A nanobody against a Williamsia DUF3263 domain-containing protein

The target is a DUF3263 domain-containing protein from Williamsia, possibly a single domain of it: MATSDTSAPVVSAAAVLAFGRRWSAYGGGPAEDIMVEFGWTSDRFFTELLQLLSTHPPGDLPAPVVASMIEVCRRRIWMGQ

The starting nanobody, numbered sequentially along its chain, is: QVQLVETGGGLVQAGGSLRLSCATSGFTSTKYRIGWYRQAPGKERELVASIVLGVFTMYADSVKGRFTISRDNAKNTISLEMNSLKPDDTAVYYCNIRDLSTGEVDNWGQGTQVTVSS

A model of the two together, with the target as the first chain:
């Protein structure tokens, strides 16, 4: 499949996971950084990350790390930030 | 436009139970957070329970183990089952929706009064 490129910014599951892993210990990351990197509001990002971790958790993450990342998502969605 | 109506409040003795309901007229998306909030006189409104994406529940520490939020798909309602009620639970209870794609929230309704006598 040679046609996966697009002219618009591409948000991949890997990029979402990498940001989530990078910021998990720090409360999930600043909304401003999320907007710069993804073009998303904080609510959008943590919803996407929560669904990804809940349905297709990456196999290289230990279960406690996945659970911790899920908890960060739930807190950011809970707080509305 | 989503419209929320809270019902099920009342007067109950400490240790008793109540079940609140939030009718979610016009609610069809799965990308919402629905929360139950409460406000006691002279206090700020606080979130006590939420259900996210229809499945992920979270609770304030003060109500964990006593309150259960649930969704009834057949009736388009979100319920808050409150057990082991304490006088400190006395408040007006509200439900509210946050759109997780936009971050927008609905206007607050009138709420339903819960009064727990000692």
């Amino acid at each position: 499949m040679a046609t996966s490129d697009t002219s618009a910014p591409v948000v991949s599951a890997a990029a979402v996971l990498a940001f989530g892993r990078r910021w998990s210990a720090y409360g999930g990351g600043p909304a401003e950084d999320i907007m710069v990197e993804f073009g998303w509001t904080s609510d959008r990002f943590f919803t996407e990350l929560l669904q990804l971790l809940s349905t297709h958790p990456p196999g290289d993450l230990p279960a406690p790390v996945v659970a911790s990342m899920i908890e960060v998502c739930r807190r950011r969605i809970w707080m509305g930030q | 436009q989503v419209q929320l109506v809270e019902t099920g409040g009342g007067l109950v003795q400490a240790g008793g139970s109540l079940r609140l309901s939030c009718a979610t007229s016009g609610f069809t998306s799965t990308k919402y957070r629905i929360g139950w909030y409460r406000q006691a006189p002279g206090k700020e409104r606080e979130l006590v329970a939420s259900i996210v994406l229809g499945v992920f529940t979270m609770y304030a520490d003060s109500v964990k183990g006593r309150f259960t939020i649930s969704r009834d798909n057949a009736k388009n309602t979100i319920s808050l089952e409150m057990n082991s009620l304490k006088p400190d639970d006395t408040a007006v209870y509200y439900c509210n929706i946050r759109d997780l794609s936009t971050g927008e929230v609905d206007n607050w309704g009138q709420g339903t009064q819960v009064t727990v006598s000692s």

All structures and binding effects described here are computed predictions, and none has been measured.

The first trial, S50Q in CDR2, is predicted to be harmless but no real help. The binder's Ser50 rests against the target's Trp78, and the longer glutamine does the same. Nearby, the binder's Arg33 picks up a salt bridge to the target's Asp43 but gives up a hydrogen bond to the Trp78 backbone. These and other shifts appear to cancel, and serine stays.

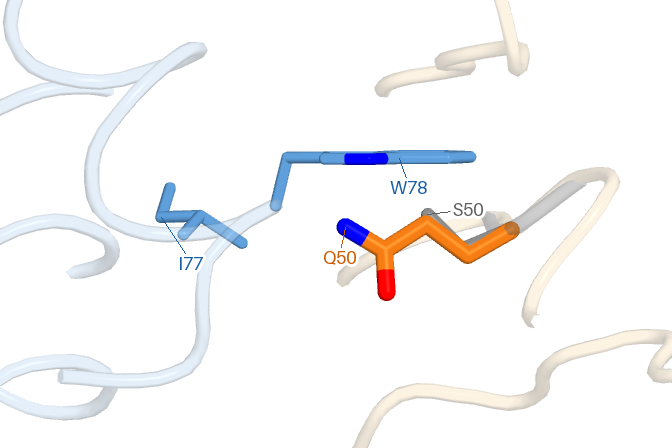
S50Q beside the target's Ile77 and Trp78, with the old binder laid onto the new pose; the old side chain is gray, the new one orange and the target blue. Here and below, any dashes link polar atoms that lie close in one sampled model; the discussion ignores those that don't recur across predictions.

With L53H, also in CDR2, predicted affinity is far lower. Leucine lies against Thr47 and Gln51 on a target helix, whereas the histidine variant cannot be placed on the target with confidence. A polar ring may suit this spot poorly, but there are no reliable new contacts to check that against.

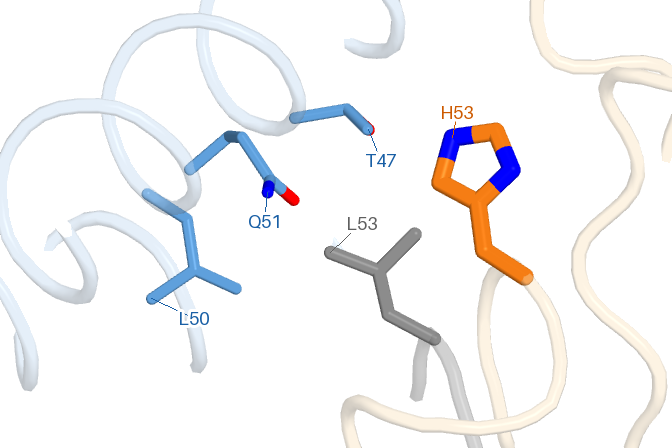
L53H with the target's Thr47, Leu50 and Gln51.

The next trial pairs R33K in CDR1 with T102G in CDR3, and together they are predicted to boost binding. Arg33 donates hydrogen bonds to the backbone of the target's Ile77 and Trp78. Lysine keeps the bond to Ile77, lies against that residue and Asp43, and forms a salt bridge with the aspartate. Position 102 has no steady contact before or after, though the binder's Glu104 gains a hydrogen bond to the target's Thr41. Lysine may fit better, or glycine may let CDR3 settle, and the trial cannot separate the two. Both swaps are carried forward.

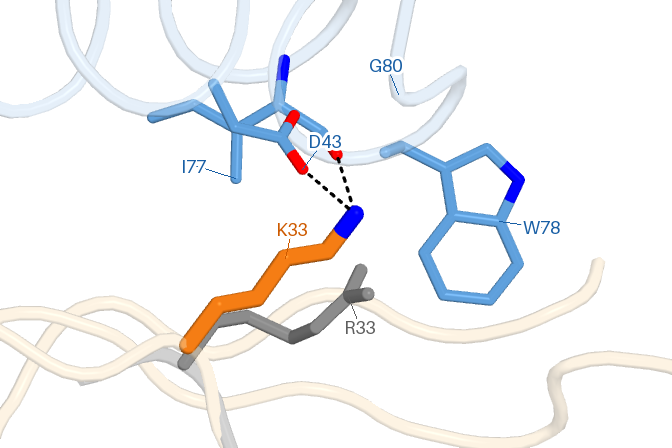
R33K with the target's Asp43, Ile77 and Trp78, the old binder laid onto the new pose.

L100F, in CDR3, brings a further predicted gain. Phenylalanine sits against the same target residues as leucine, Asp43, Arg44 and Thr47, and the binder's Arg98 now nestles against Asp43 too. My reading is that a broad, rigid ring covers this stretch of helix better than a branched aliphatic chain. Phe100 joins the best design so far.

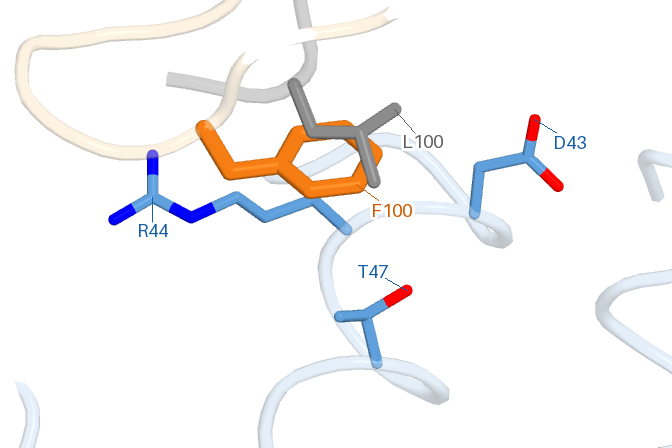
L100F with the target's Asp43, Arg44 and Thr47.

Combining S50D and L53Y in CDR2 makes the nanobody much less likely to bind, by the model. Asp50 still touches the target's Trp78, but puts a charge against a largely nonpolar ring. The binder's Leu53, which by now reaches the target's Leu50 as well as Thr47 and Gln51, gives way to a tyrosine that hydrogen bonds to Gln51 and the Thr47 backbone but misses Leu50. Either swap could be responsible, and neither is kept.

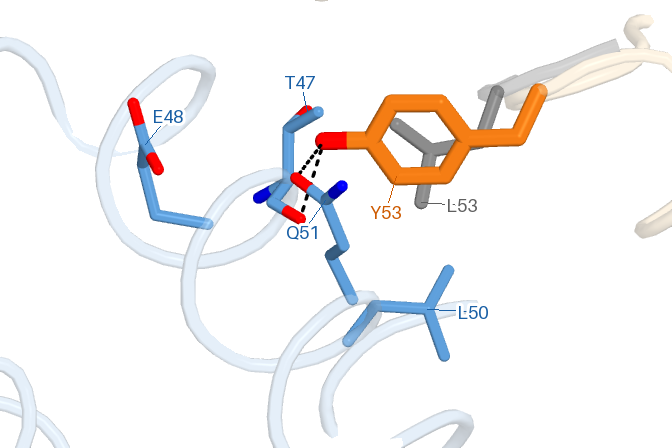
L53Y with the target's Thr47, Leu50 and Gln51.

The conservative CDR2 swap V52I is predicted to diminish binding. Both valine and isoleucine lean on the target's Ile77, but the binder's Lys33 no longer lies snugly against Asp43. Perhaps the extra carbon crowds an already filled space and nudges its neighbors. Valine remains.

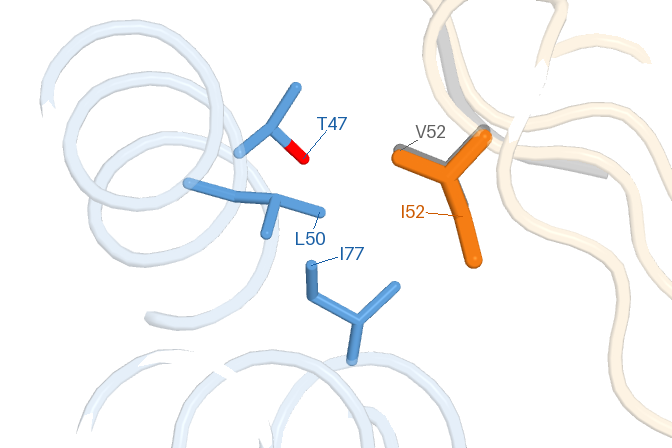
V52I with the target's Thr47, Leu50 and Ile77.

For V105S, in CDR3, predicted affinity is higher. Neither residue has a steady contact with the target, so the interface offers no explanation. A small polar side chain might suit the loop better, but that is a guess. Ser105 is carried forward.

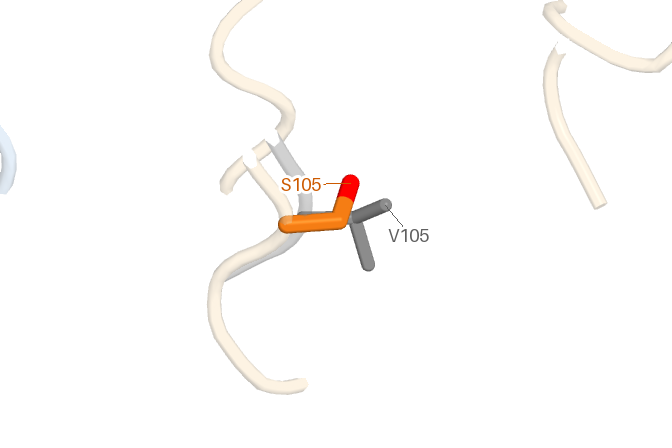
V105S, with no target residue close enough to be drawn.

L53Q gives a large predicted loss. Glutamine still lies along the target's Thr47 and Gln51 and adds a hydrogen bond to the latter, but it lets go of Leu50. An exposed hydrogen bond has to compete with water, so it is probably poor payment for a lost leucine-to-leucine contact. The binder keeps Leu53.

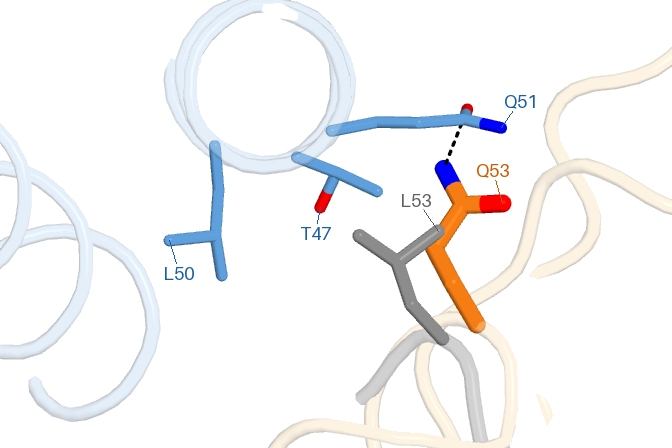
L53Q with the target's Thr47, Leu50 and Gln51.

In CDR3, R98H is predicted to be harmful. Arginine lies against the target's Asp43, forms a salt bridge with it and hydrogen bonds to Thr41. Histidine, shorter and mostly neutral, only grazes Asp43, and the binder's Lys33 also loosens against that residue. The site seems to need both reach and positive charge, so arginine stays.

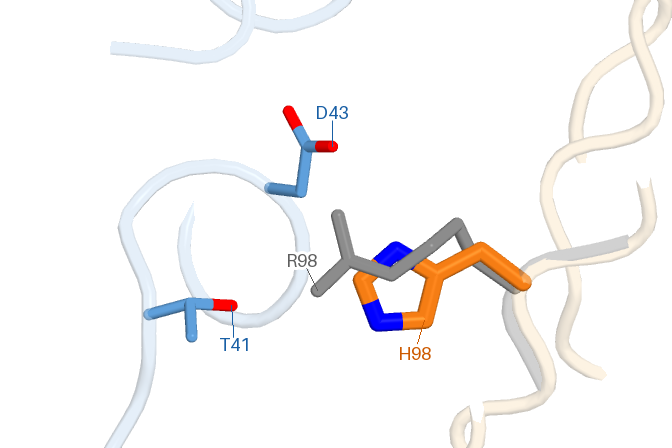
R98H with the target's Thr41 and Asp43.

Tried on its own, L53Y lowers predicted affinity. Of leucine's target partners, Thr47, Leu50 and Gln51, tyrosine holds on to only Gln51, suggesting that the ring cannot settle where leucine does. The loss is milder than when S50D came with it, which hints that the aspartate added harm, although the two backgrounds also differ at position 105. The swap is dropped.

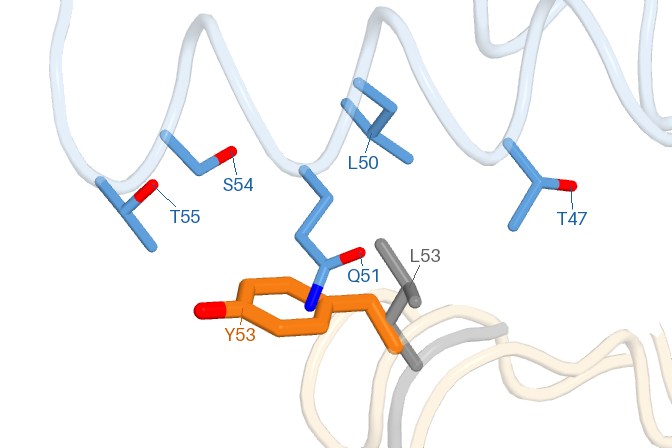
L53Y with the target's Thr47, Leu50, Gln51 and Ser54.

The CDR1 pair K31R and K33S is predicted to diminish binding sharply. In the best design so far, Lys31 forms a salt bridge with the target's Glu48, while Lys33 links Asp43 to the Ile77 backbone. The variant has no dependable docked position. Arginine preserves a charge and serine removes one, which makes K33S the natural suspect, but neither swap is isolated. Both lysines stay.

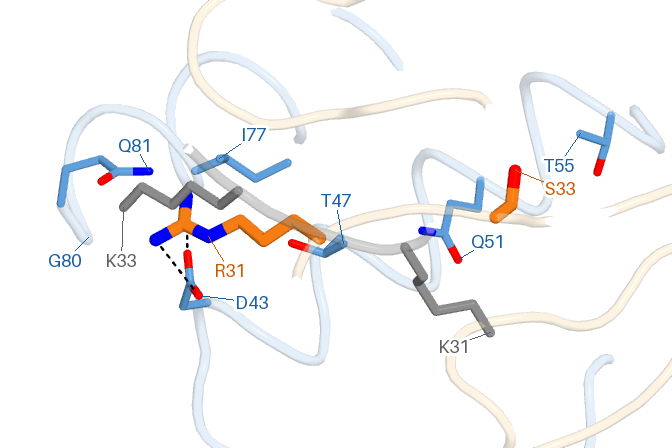
K31R and K33S with target residues including Asp43, Thr47, Gln51 and Ile77.

F100G leaves the nanobody far less likely to bind, by the model. Phenylalanine covers the target's Asp43, Arg44 and Thr47, and its backbone hydrogen bonds to Arg44. Glycine offers only a backbone hydrogen bond to the target's Thr41, while the binder's Glu104 loses its own bonds to that threonine. Removing the ring probably both uncovers the patch and loosens CDR3, and the swap is set aside.

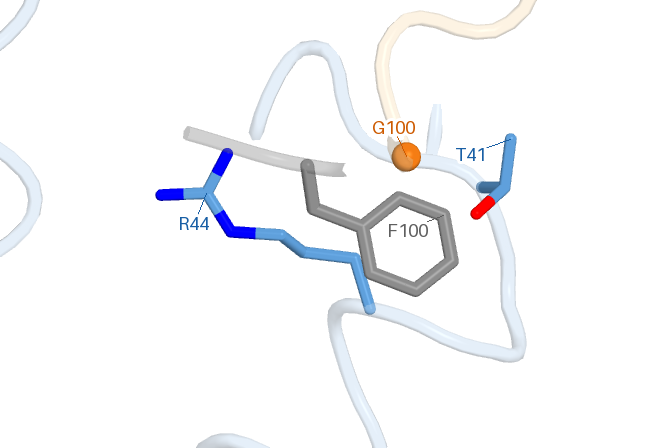
F100G with the target's Thr41 and Arg44, the old binder laid onto the new pose.

F100M is also a large predicted loss. Methionine keeps the same target partners, including the backbone bond to Arg44, so its own contacts do not account for the drop. Around it, the binder's Lys33 eases off Asp43, and Glu104 slips from Arg44 and the Thr41 backbone. Taken with leucine and glycine, this suggests that the ring's shape and stiffness matter beyond simple greasiness. Phe100 remains.

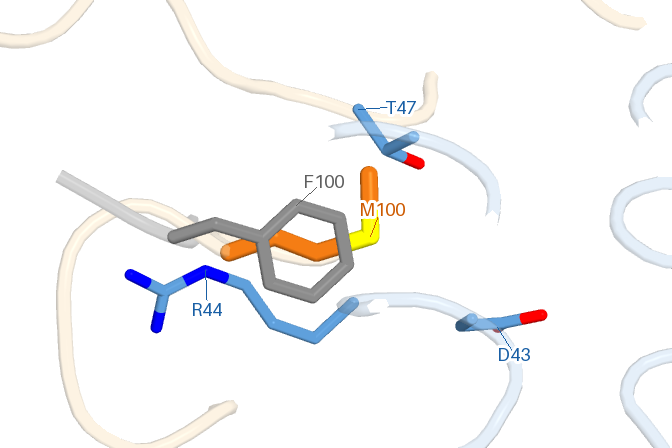
F100M with the target's Asp43, Arg44 and Thr47.

Together, M58L in CDR2 and R98E in CDR3 are predicted to be very harmful. Met58 normally lies against the target's Arg74 and Trp78, and Arg98 engages Thr41 and Asp43, but the variant yields no trustworthy complex. A glutamate facing Asp43 would turn attraction into repulsion, in keeping with the histidine result, though the leucine's share is unknown. Neither is adopted.

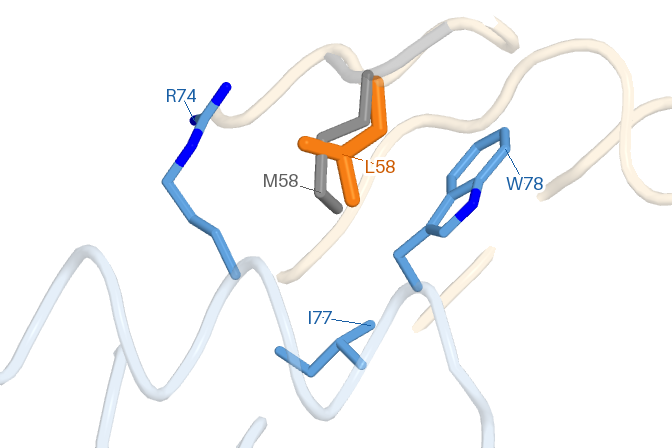
M58L with the target's Arg74, Ile77 and Trp78, the variant laid onto the earlier design's pose.

V55D, in CDR2, is predicted to be helpful. Neither valine nor aspartate touches the target steadily, so contacts do not explain the gain. Aspartate often sits well in exposed turns and might steady the loop carrying the binder's Leu53 and Phe56. It becomes part of the best design so far.

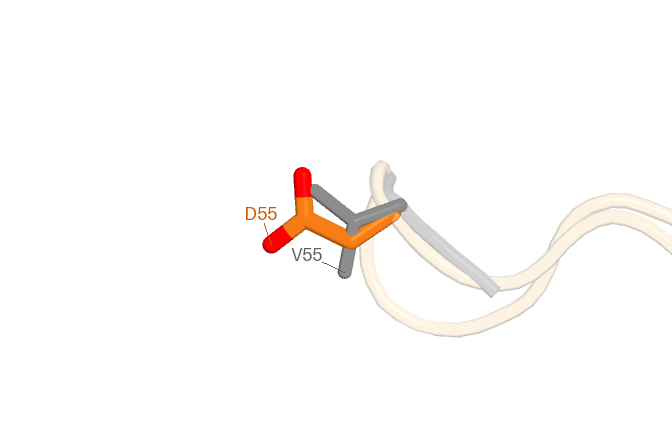
V55D, with no target residue near enough to be drawn.

With G103N and E104Y in CDR3, predicted affinity is much lower. Gly103 just brushes the target's Arg44, while Glu104 lies against Arg44 and Thr41 and hydrogen bonds to the threonine. Neither replacement keeps a steady contact, and the binder's Arg98 and Gly102 lose their hydrogen bonds to Thr41 and Arg44, respectively. Losing the acid, the glycine's flexibility or both could unsettle the loop. The pair is discarded.

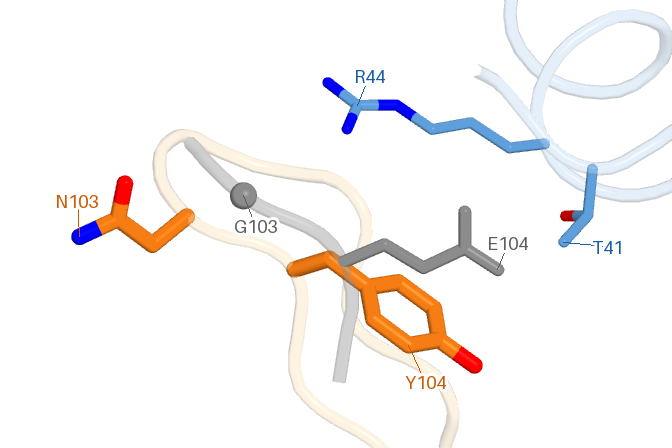
G103N and E104Y with the target's Thr41 and Arg44.

L53T comes out as a predicted loss. The shorter threonine touches the target's Gln51 but neither Thr47 nor Leu50. New contacts from the binder's Lys31 to Gln51 and from its Phe56 to the target's Arg74 apparently do not compensate. Every replacement at position 53 with a reliable structure misses Leu50, which points to leucine's nonpolar tip as the useful feature. Leucine stays.

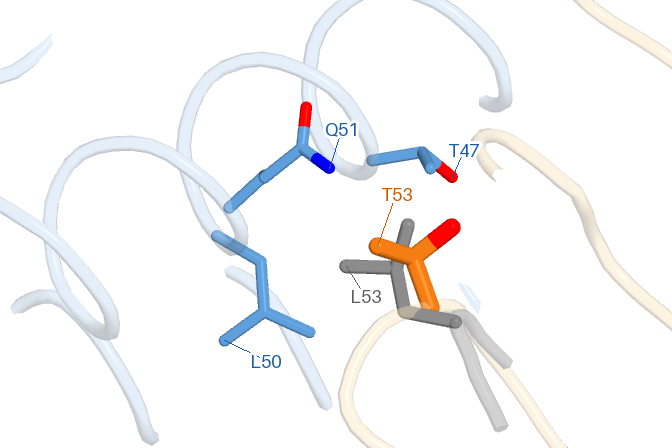
L53T with the target's Thr47, Leu50 and Gln51.

The best design overall carries R33K, V55D, L100F, T102G and V105S. Its interface is modelled with confidence, and its predicted affinity is far higher than that of the start: QVQLVETGGGLVQAGGSLRLSCATSGFTSTKYKIGWYRQAPGKERELVASIVLGDFTMYADSVKGRFTISRDNAKNTISLEMNSLKPDDTAVYYCNIRDFSGGESDNWGQGTQVTVSS

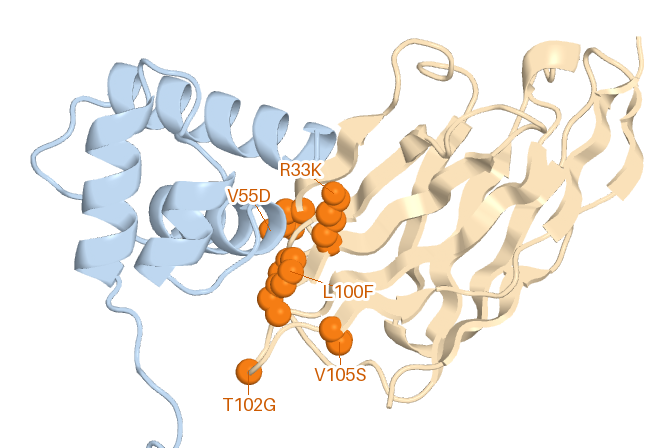
The whole final complex, with the target pale blue, the binder pale orange and the side chains that differ from the start as orange spheres.

Against this target, the predictions favor a mostly nonpolar CDR2 face with well-placed charges beside it. The binder does best with leucine at 53 against the target's Thr47, Leu50 and Gln51, a compact valine at 52 against Ile77, and phenylalanine at 100 over Asp43, Arg44 and Thr47. Its Phe56 covers the target's Leu50 and Ser54, its Thr57 backbone bonds to Arg74, and its Leu47, Ser50, Met58 and Ala60 surround Trp78, though of these only Ser50 is varied alone, tolerating glutamine. The target's Asp43 is best met by long, positive side chains, here Lys33 and Arg98, and its Glu48 pairs with Lys31. Gly102 and Glu104 hold CDR3 against the target's Thr41 and Arg44, and away from the interface, small polar residues at binder positions 55 and 105 are favored.

The predictions argue against polar or aromatic replacements for the binder's Leu53, even those that add hydrogen bonds, and against extra bulk at 52, giving up the ring at 100 or removing positive charge near the target's Asp43. Changing Gly103 and Glu104 together is also best avoided.